The target was small ribosomal subunit protein bS20 from Bdellovibrionales: MANHKSAAKRARQSIRKTAVNNARKSTVKTAEKKLVKAIEAKDLKALPELLKNFSSQVMKAAKTGVIKKETASRKISRLSTRASATK

The starting binder was a nanobody (VHH): QVQLQESGGGLVQPGGSLRLSCAASGFTSSRSVISWVRQAPGEGREWVSFINPSLGFIYYADSVKGRFTIARDNVKNTLYLLMDSLKSDDTAVYYCAKYVARTIFTSEEYWGQGTQVTVSS

The two are predicted to dock like this:
């Protein structure tokens, strides 16, 4: 009795965790696209806030293991450099 | 060509402090972004901090916020990392690195040789 209730609880928790992780990945992709678009459009006024938002979202994803820590921190550095080179 | 040289690493007790320096030479400017990156044995690289004066943006990894401070001396063309409240988890080789975006599709990374920081318990 208790074992199959525990298995059902674990299954529901797994579904919820997957949905949260997918939402975090989507949020990171959205923030990255906005930042890349602003870099390409040379929208210098928007870049500081877009970079700040992207950095926050990707680091949240890294804390929970959705994105590797090295990948997250390297993207922040590379996109910051691209944003600076945009002038 | 860009050349980067780190210094200031060493052995320190937990709770101690160190100041790392990165001397940049070659084609660089006061507006360039130069990052501090660390790598512990057997682990991936972690971008610890950088400052982008063009955008007014300073980055710190969550693992070092409140303990590390980045500073730049444009006269000496030197980047500093002031590390306080050091923990054993901060033990790593610390590099300074510069990323150059040549196009939207290509890039180059320039790295120093690294300086060892060891926080012994």
């Amino acid at each position: 009795m208790a074992n199959h209730k525990s298995a059902a609880k674990r299954a529901r928790q797994s579904i919820r965790k997957t949905a949260v992780n997918n939402a975090r990945k989507s949020t990171v992709k959205t923030a990255e696209k906005k930042l890349v678009k602003a870099i390409e459009a040379k929208d210098l006024k928007a870049l500081p806030e877009l970079l700040k938002n992207f950095s926050s979202q990707v680091m949240k994803a890294a804390k929970t293991g959705v994105i590797k820590k090295e990948t997250a921190s390297r993207k922040i550095s590379r996109l910051s450099t691209r944003a600076s080179a945009t002038k | 060509q860009v050349q980067l040289q780190e210094s200031g690493g060493g052995l320190v007790q937990p709770g101690g402090s160190l100041r790392l320096s990165c001397a940049a030479s070659g084609f660089t400017s006061s507006r360039s972004v130069i990052s501090w990156v660390r790598q512990a044995p057997g682990e991936g690289r972690e971008w610890v901090s950088f400052i982008n004066p063009s955008l007014g943006f300073i980055y710190y990894a969550d693992s070092v916020k409140g303990r590390f401070t980045i500073a730049r001396d444009n006269v000496k063309n030197t980047l500093y990392l002031l590390m306080d409240s050091l923990k054993s988890d901060d033990t790593a080789v610390y590099y300074c690195a510069k990323y150059v975006a040549r196009t939207i599709f290509t890039s180059e990374e320039y790295w120093g040789q690294g300086t060892q920081v060891t926080v012994s318990s």

The site was almost entirely helical, drawing on target residues from Ile39 to Lys87. It mixed hydrophobic side chains (Leu51, Met59, Ile76) with small polar ones (Ser77, Ser80, Thr81) and many lysines and arginines. All structures and outcomes here came from a prediction model, and none was confirmed by experiment. Each mutant was compared with its parent, the best design at that point. Numbering runs sequentially along each chain and follows no antibody scheme.

Tyr99Gly and Glu109Asp, both in the binder's CDR3, together made a poorer predicted binder. One removed an aromatic ring and the other shortened an acidic side chain. Neither the starting design nor the mutant could be placed reliably on the target, so contacts could not explain the difference.

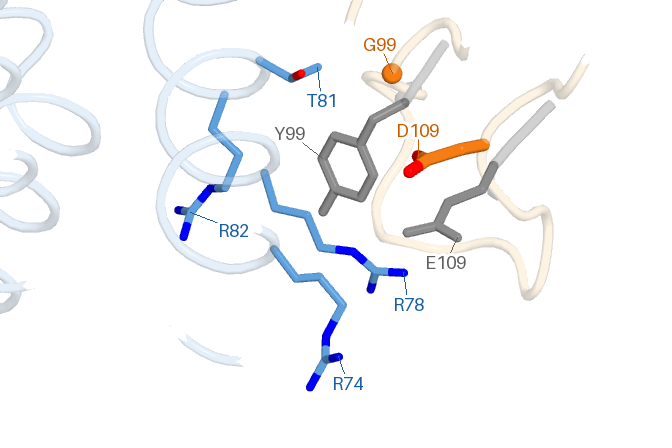
Tyr99Gly and Glu109Asp with target Arg74, Arg78, Thr81 and Arg82; in the close-ups, old side chains are gray, new ones orange and target residues blue. Dashes in these pictures mark polar contacts in a single prediction; the text counts only contacts that most of the models share.

In CDR2, Phe57His with Tyr59Arg was predicted to be damaging. The pair traded aromatic surface for more polar side chains and added positive charge against an already basic target. Either could have mattered, but the binding geometry remained uncertain.

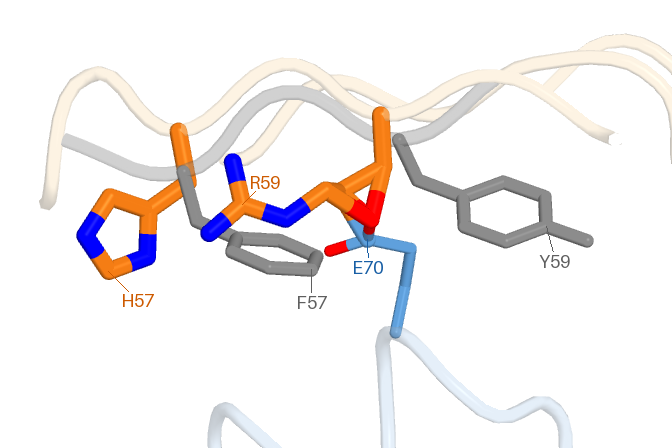
Phe57His and Tyr59Arg with target Glu70, the parent laid onto the mutant's pose.

Glu109Lys reversed a charge in CDR3 and gave a poorer predicted binder. Again there was no dependable complex to inspect. Repulsion from the target's lysines and arginines was a reasonable guess, based on the chemistry alone.

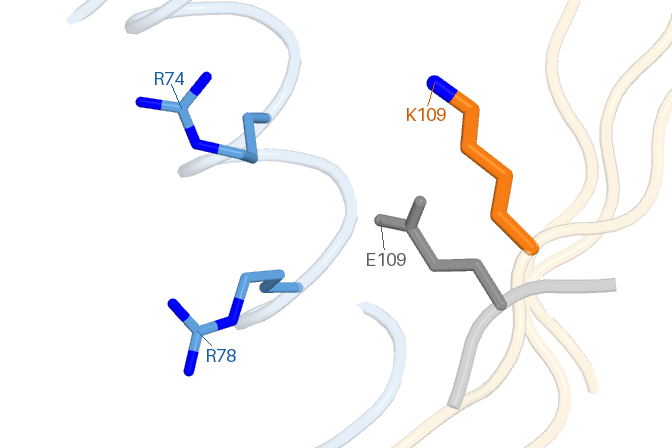
Glu109Lys with target Arg74 and Arg78.

Tyr99Glu, in CDR3, was predicted to be advantageous, and this mutant became the parent. The nanobody now took up a defined position, with Glu99 lying against target Arg78 and Thr81 and forming a salt bridge to the arginine. Replacing a bulky neutral ring with a carboxylate probably helped the loop match this positively charged helix.

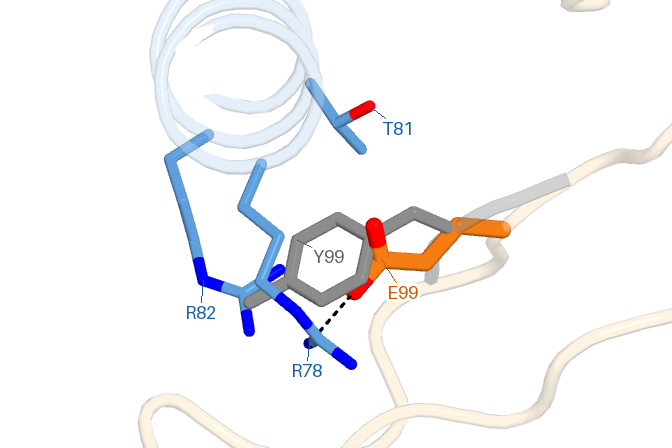
Tyr99Glu with target Arg78, Thr81 and Arg82.

Combining Asn52Ser in CDR2 with Glu99Gln in CDR3 produced a far poorer predicted binder. In the parent, Asn52 had hydrogen-bonded to target Ser80, including its backbone, and to Ser84, while Glu99 paired with Arg78. The mutant had no reliable placement. Serine may have been too short for those hydrogen bonds, and glutamine lacked the charge for a salt bridge, but the two effects could not be separated.

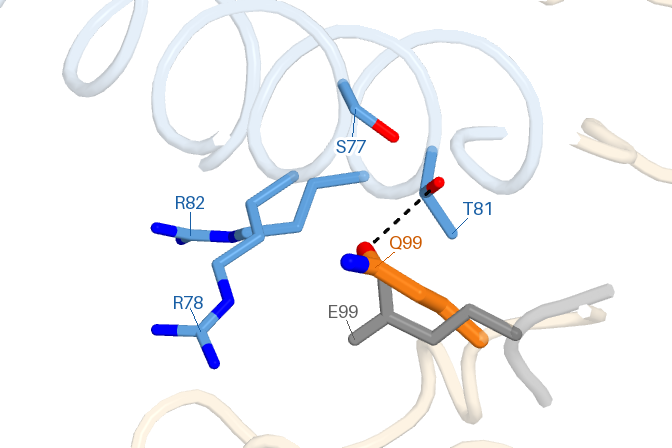
Glu99Gln with target Ser77, Arg78, Thr81 and Arg82.

Ser35Arg, in CDR1, was predicted to be damaging. The serine had only grazed target Ser77, and with arginine in its place the complex became uncertain. A long, positive side chain probably fitted badly in that space, close to target Arg74. Even a residue that makes little contact may have little room to grow.

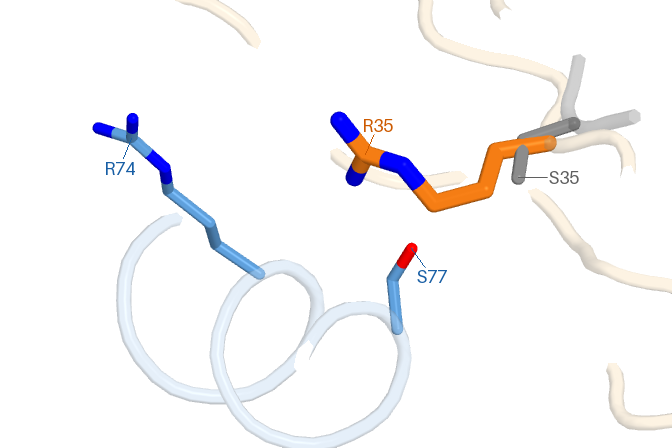
Ser35Arg laid onto the parent's pose, with target Arg74 and Ser77.

The CDR2 pair Phe50Leu and Phe57Arg was predicted to be severely damaging. Phe50 had rested on target Ile76, Ser77 and Ser80, and Phe57 on Leu51 and Lys52. Without these rings the model could no longer position the nanobody with confidence. Leucine may have covered the helix less well, and arginine may have been repelled by target Lys52, though neither could be blamed individually.

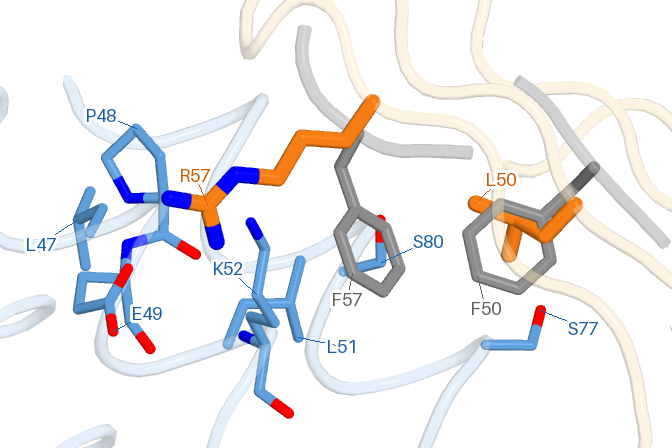
Phe50Leu and Phe57Arg laid onto the parent's pose, with target residues including Leu51, Lys52, Ser77 and Ser80.

Phe50Glu on its own made a much poorer predicted binder. The ring's packing against target Ile76, Ser77 and Ser80 gave way to an unresolved interface. Although the target was basic overall, this patch was uncharged, and burying a carboxylate there would probably have cost it its water without supplying a charged partner.

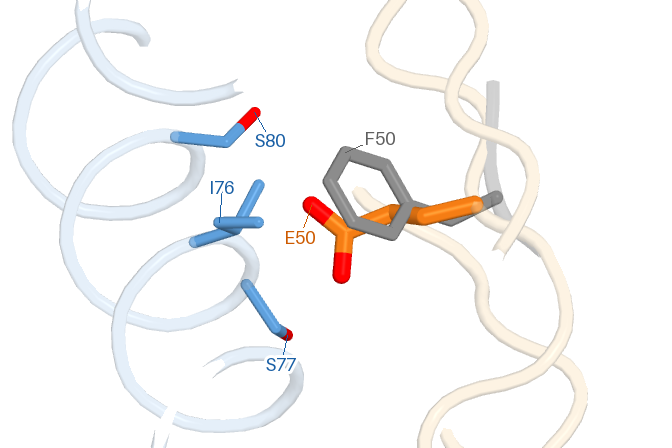
Phe50Glu laid onto the parent's pose, with target Ile76, Ser77 and Ser80.

Phe105Tyr, in CDR3, yielded a better predicted binder and was carried forward alongside Glu99. The phenylalanine had made no consistent contact with the target, whereas tyrosine brushed target Glu40 and Arg82. Its hydroxyl plausibly suited these charged neighbours better than a bare ring, although such light contact offered only a partial explanation.

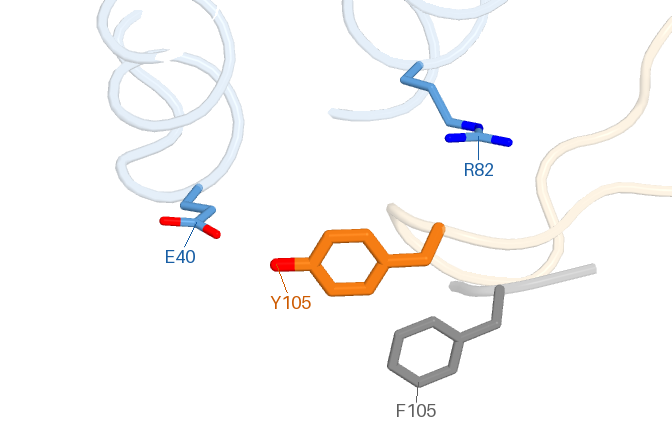
Phe105Tyr with target Glu40 and Arg82.

Back in CDR2, Phe50Arg was predicted to be highly damaging. The parent's ring had covered target Ile76, Ser77 and Ser80, and the mutant found no convincing way to sit on the target. With both charges faring badly at this position, the likeliest reading was that the patch needed a hydrophobic partner.

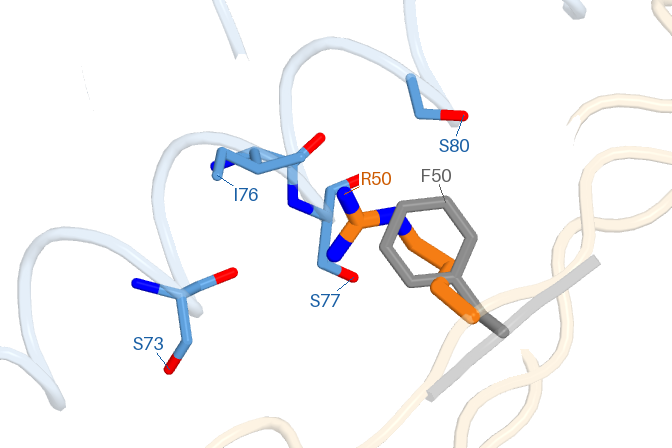
Phe50Arg laid onto the parent's pose, with target Ser73, Ile76, Ser77 and Ser80.

The CDR2 mutant Tyr59Met was a poorer predicted binder. Tyrosine had lain against target Met59, Ser73 and Ile76; the new side chain kept target Met59 but otherwise met Ala62 and Lys69. Other contacts shifted too. Binder Trp47 lost its backbone hydrogen bond to target Ser73, and binder Glu46 left target Lys69. New packing by binder Trp47 and Phe50, and the separation of binder Glu43 from the like-charged target Glu70, apparently did not compensate. The tyrosine may have helped set how the whole nanobody was seated.

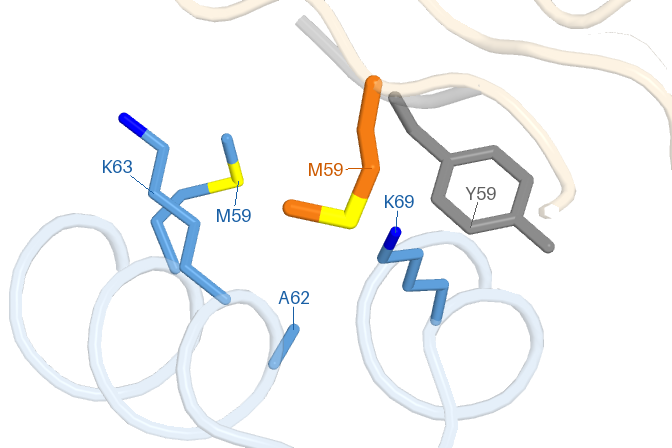
Tyr59Met with target Met59, Ala62, Lys63 and Lys69, the parent laid onto the mutant's pose.

Phe57Tyr in CDR2 and Ser107Ile in CDR3 were together predicted to be advantageous, and both joined the parent. Phe57 had been touching target Leu51, Ser55 and Ile76; tyrosine lay against Leu51 and Lys52 and hydrogen-bonded to Ser55. Ser107 had scarcely reached target Arg78 and Arg82, while isoleucine nestled against both and against Thr81, plausibly using the hydrocarbon stems of the arginines as a packing surface.

Elsewhere, binder Tyr105 settled against target Glu40. Binder Glu99 lost its salt bridge to target Arg78 but gained packing and a hydrogen bond with Ser77, suggesting that the ion pair was not all it had to offer. Neither substitution was tested alone, so the gain belonged to the pair.

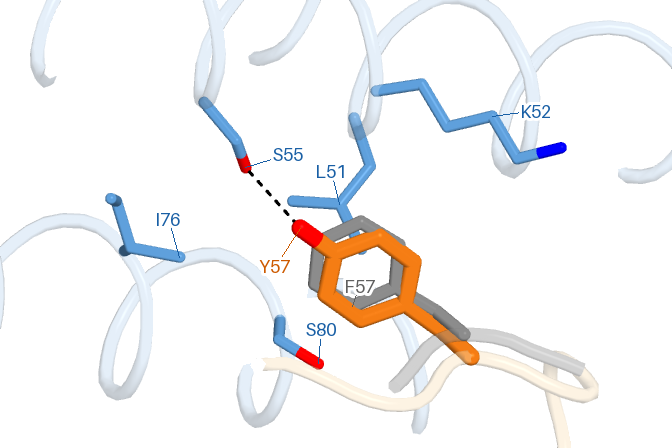
Phe57Tyr with target Leu51, Lys52, Ser55, Ile76 and Ser80.

With Val33Asp in CDR1, the nanobody became a far poorer predicted binder. Valine had sat against target Thr81, and the aspartate mutant had no trustworthy placement. The two side chains are similar in size, so the likely problem was putting a charge into a close, nonpolar contact.

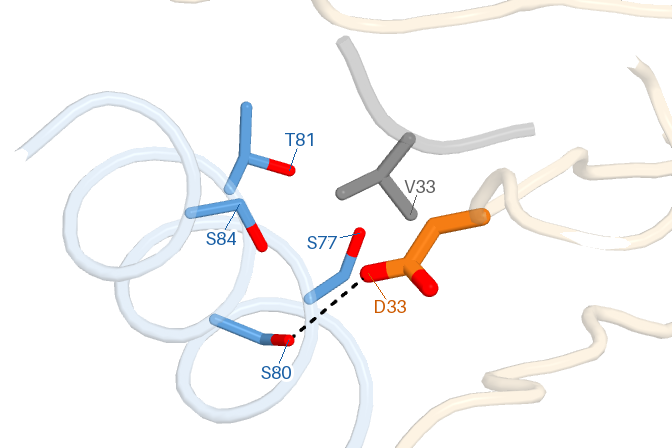
Val33Asp with target Ser77, Ser80, Thr81 and Ser84.

Ile104Asn, in CDR3, was predicted to be strongly damaging. Isoleucine had pressed against target Ile39, Glu40 and Ala85 and made a backbone hydrogen bond to Arg82. Asparagine kept no lasting contact at all, which suggested that the hydrophobic side chain had held this part of the loop on the target.

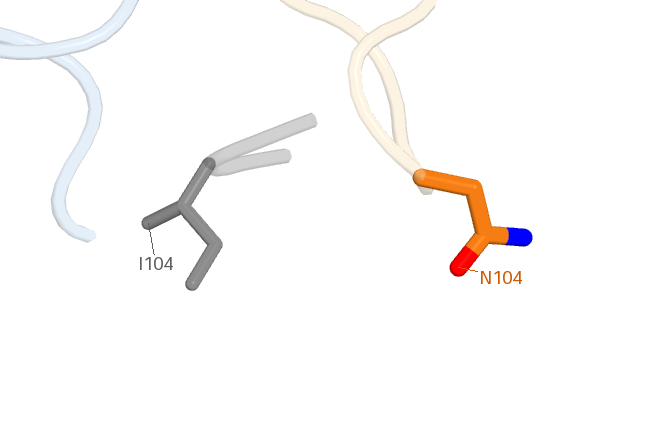
Ile104Asn, with the parent laid onto the mutant's pose and no target residue near enough to draw.

Ala101Met, in the same loop, gave a much poorer predicted binder. Methionine retained alanine's contacts with target Thr81 and Ala85 and added Arg82. Around target Glu70, binder Arg45 gained a salt bridge and the like-charged binder Glu43 was no longer close. However, binder Ile104 lost its hold on target Ile39 and Glu40. The larger side chain probably displaced the loop, at a cost that outweighed the new contacts.

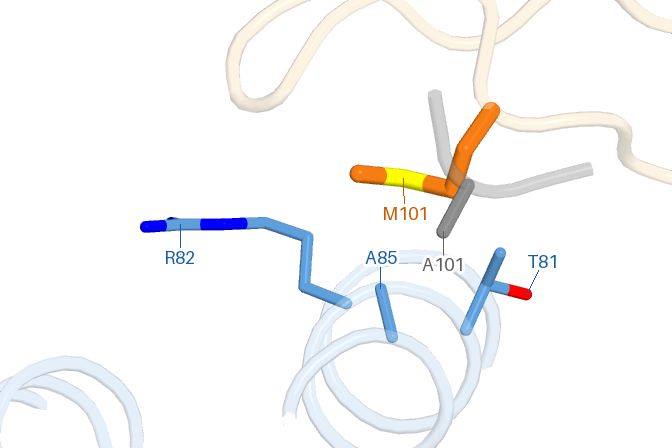
Ala101Met with target Thr81, Arg82 and Ala85.

The CDR3 substitution Ile104Pro was predicted to be very damaging. Proline preserved the backbone hydrogen bond to target Arg82 and the contact with Ala85, but did not reach Ile39 or Glu40. Its rigid ring may also have strained the loop. Still, the same packing had disappeared with Ile104Asn and Ala101Met, making that loss a likely common cause.

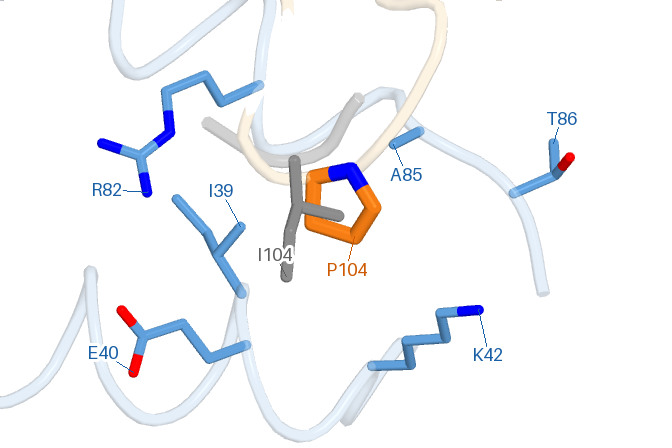
Ile104Pro with target residues including Ile39, Glu40, Arg82 and Ala85.

The best design overall carried Phe57Tyr, Tyr99Glu, Phe105Tyr and Ser107Ile: QVQLQESGGGLVQPGGSLRLSCAASGFTSSRSVISWVRQAPGEGREWVSFINPSLGYIYYADSVKGRFTIARDNVKNTLYLLMDSLKSDDTAVYYCAKEVARTIYTIEEYWGQGTQVTVSS

It was a far better predicted binder than the start, although confidence in its modelled interface was only moderate.

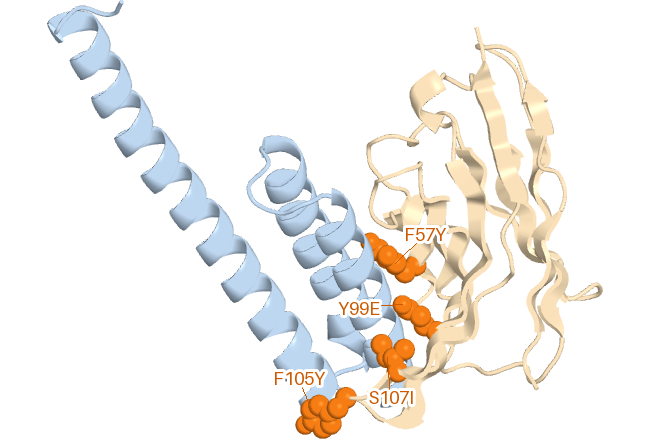
The final complex, with the target pale blue, the binder pale orange and the side chains that differ from the start as orange spheres.

Against this target, the predictions favored an aromatic CDR2: Phe50 over target Ile76, Ser77 and Ser80, Tyr59 against target Met59 and Ile76, and Tyr57 beside target Leu51 and Ser55. They also favored hydrophobic side chains of suitable size, with Val33 on target Thr81, a small Ala101, and Ile104 reaching target Ile39 and Glu40. Ile107 lay along the target's arginines, though its benefit was seen only together with Tyr57.

Polar groups were favored where they had partners. In the final model, binder Glu99 hydrogen-bonded to target Ser77 and Thr81, Glu109 formed salt bridges with target Arg74 and Arg78, Asn52 bonded to target Ser80 and Ser84, and Tyr105 to target Glu40. The predictions argued against charge of either sign at binder position 50, aspartate at 33, arginine at 35, lysine at 109, extra bulk at 101, and substitutions that cost position 104 its hydrophobic packing.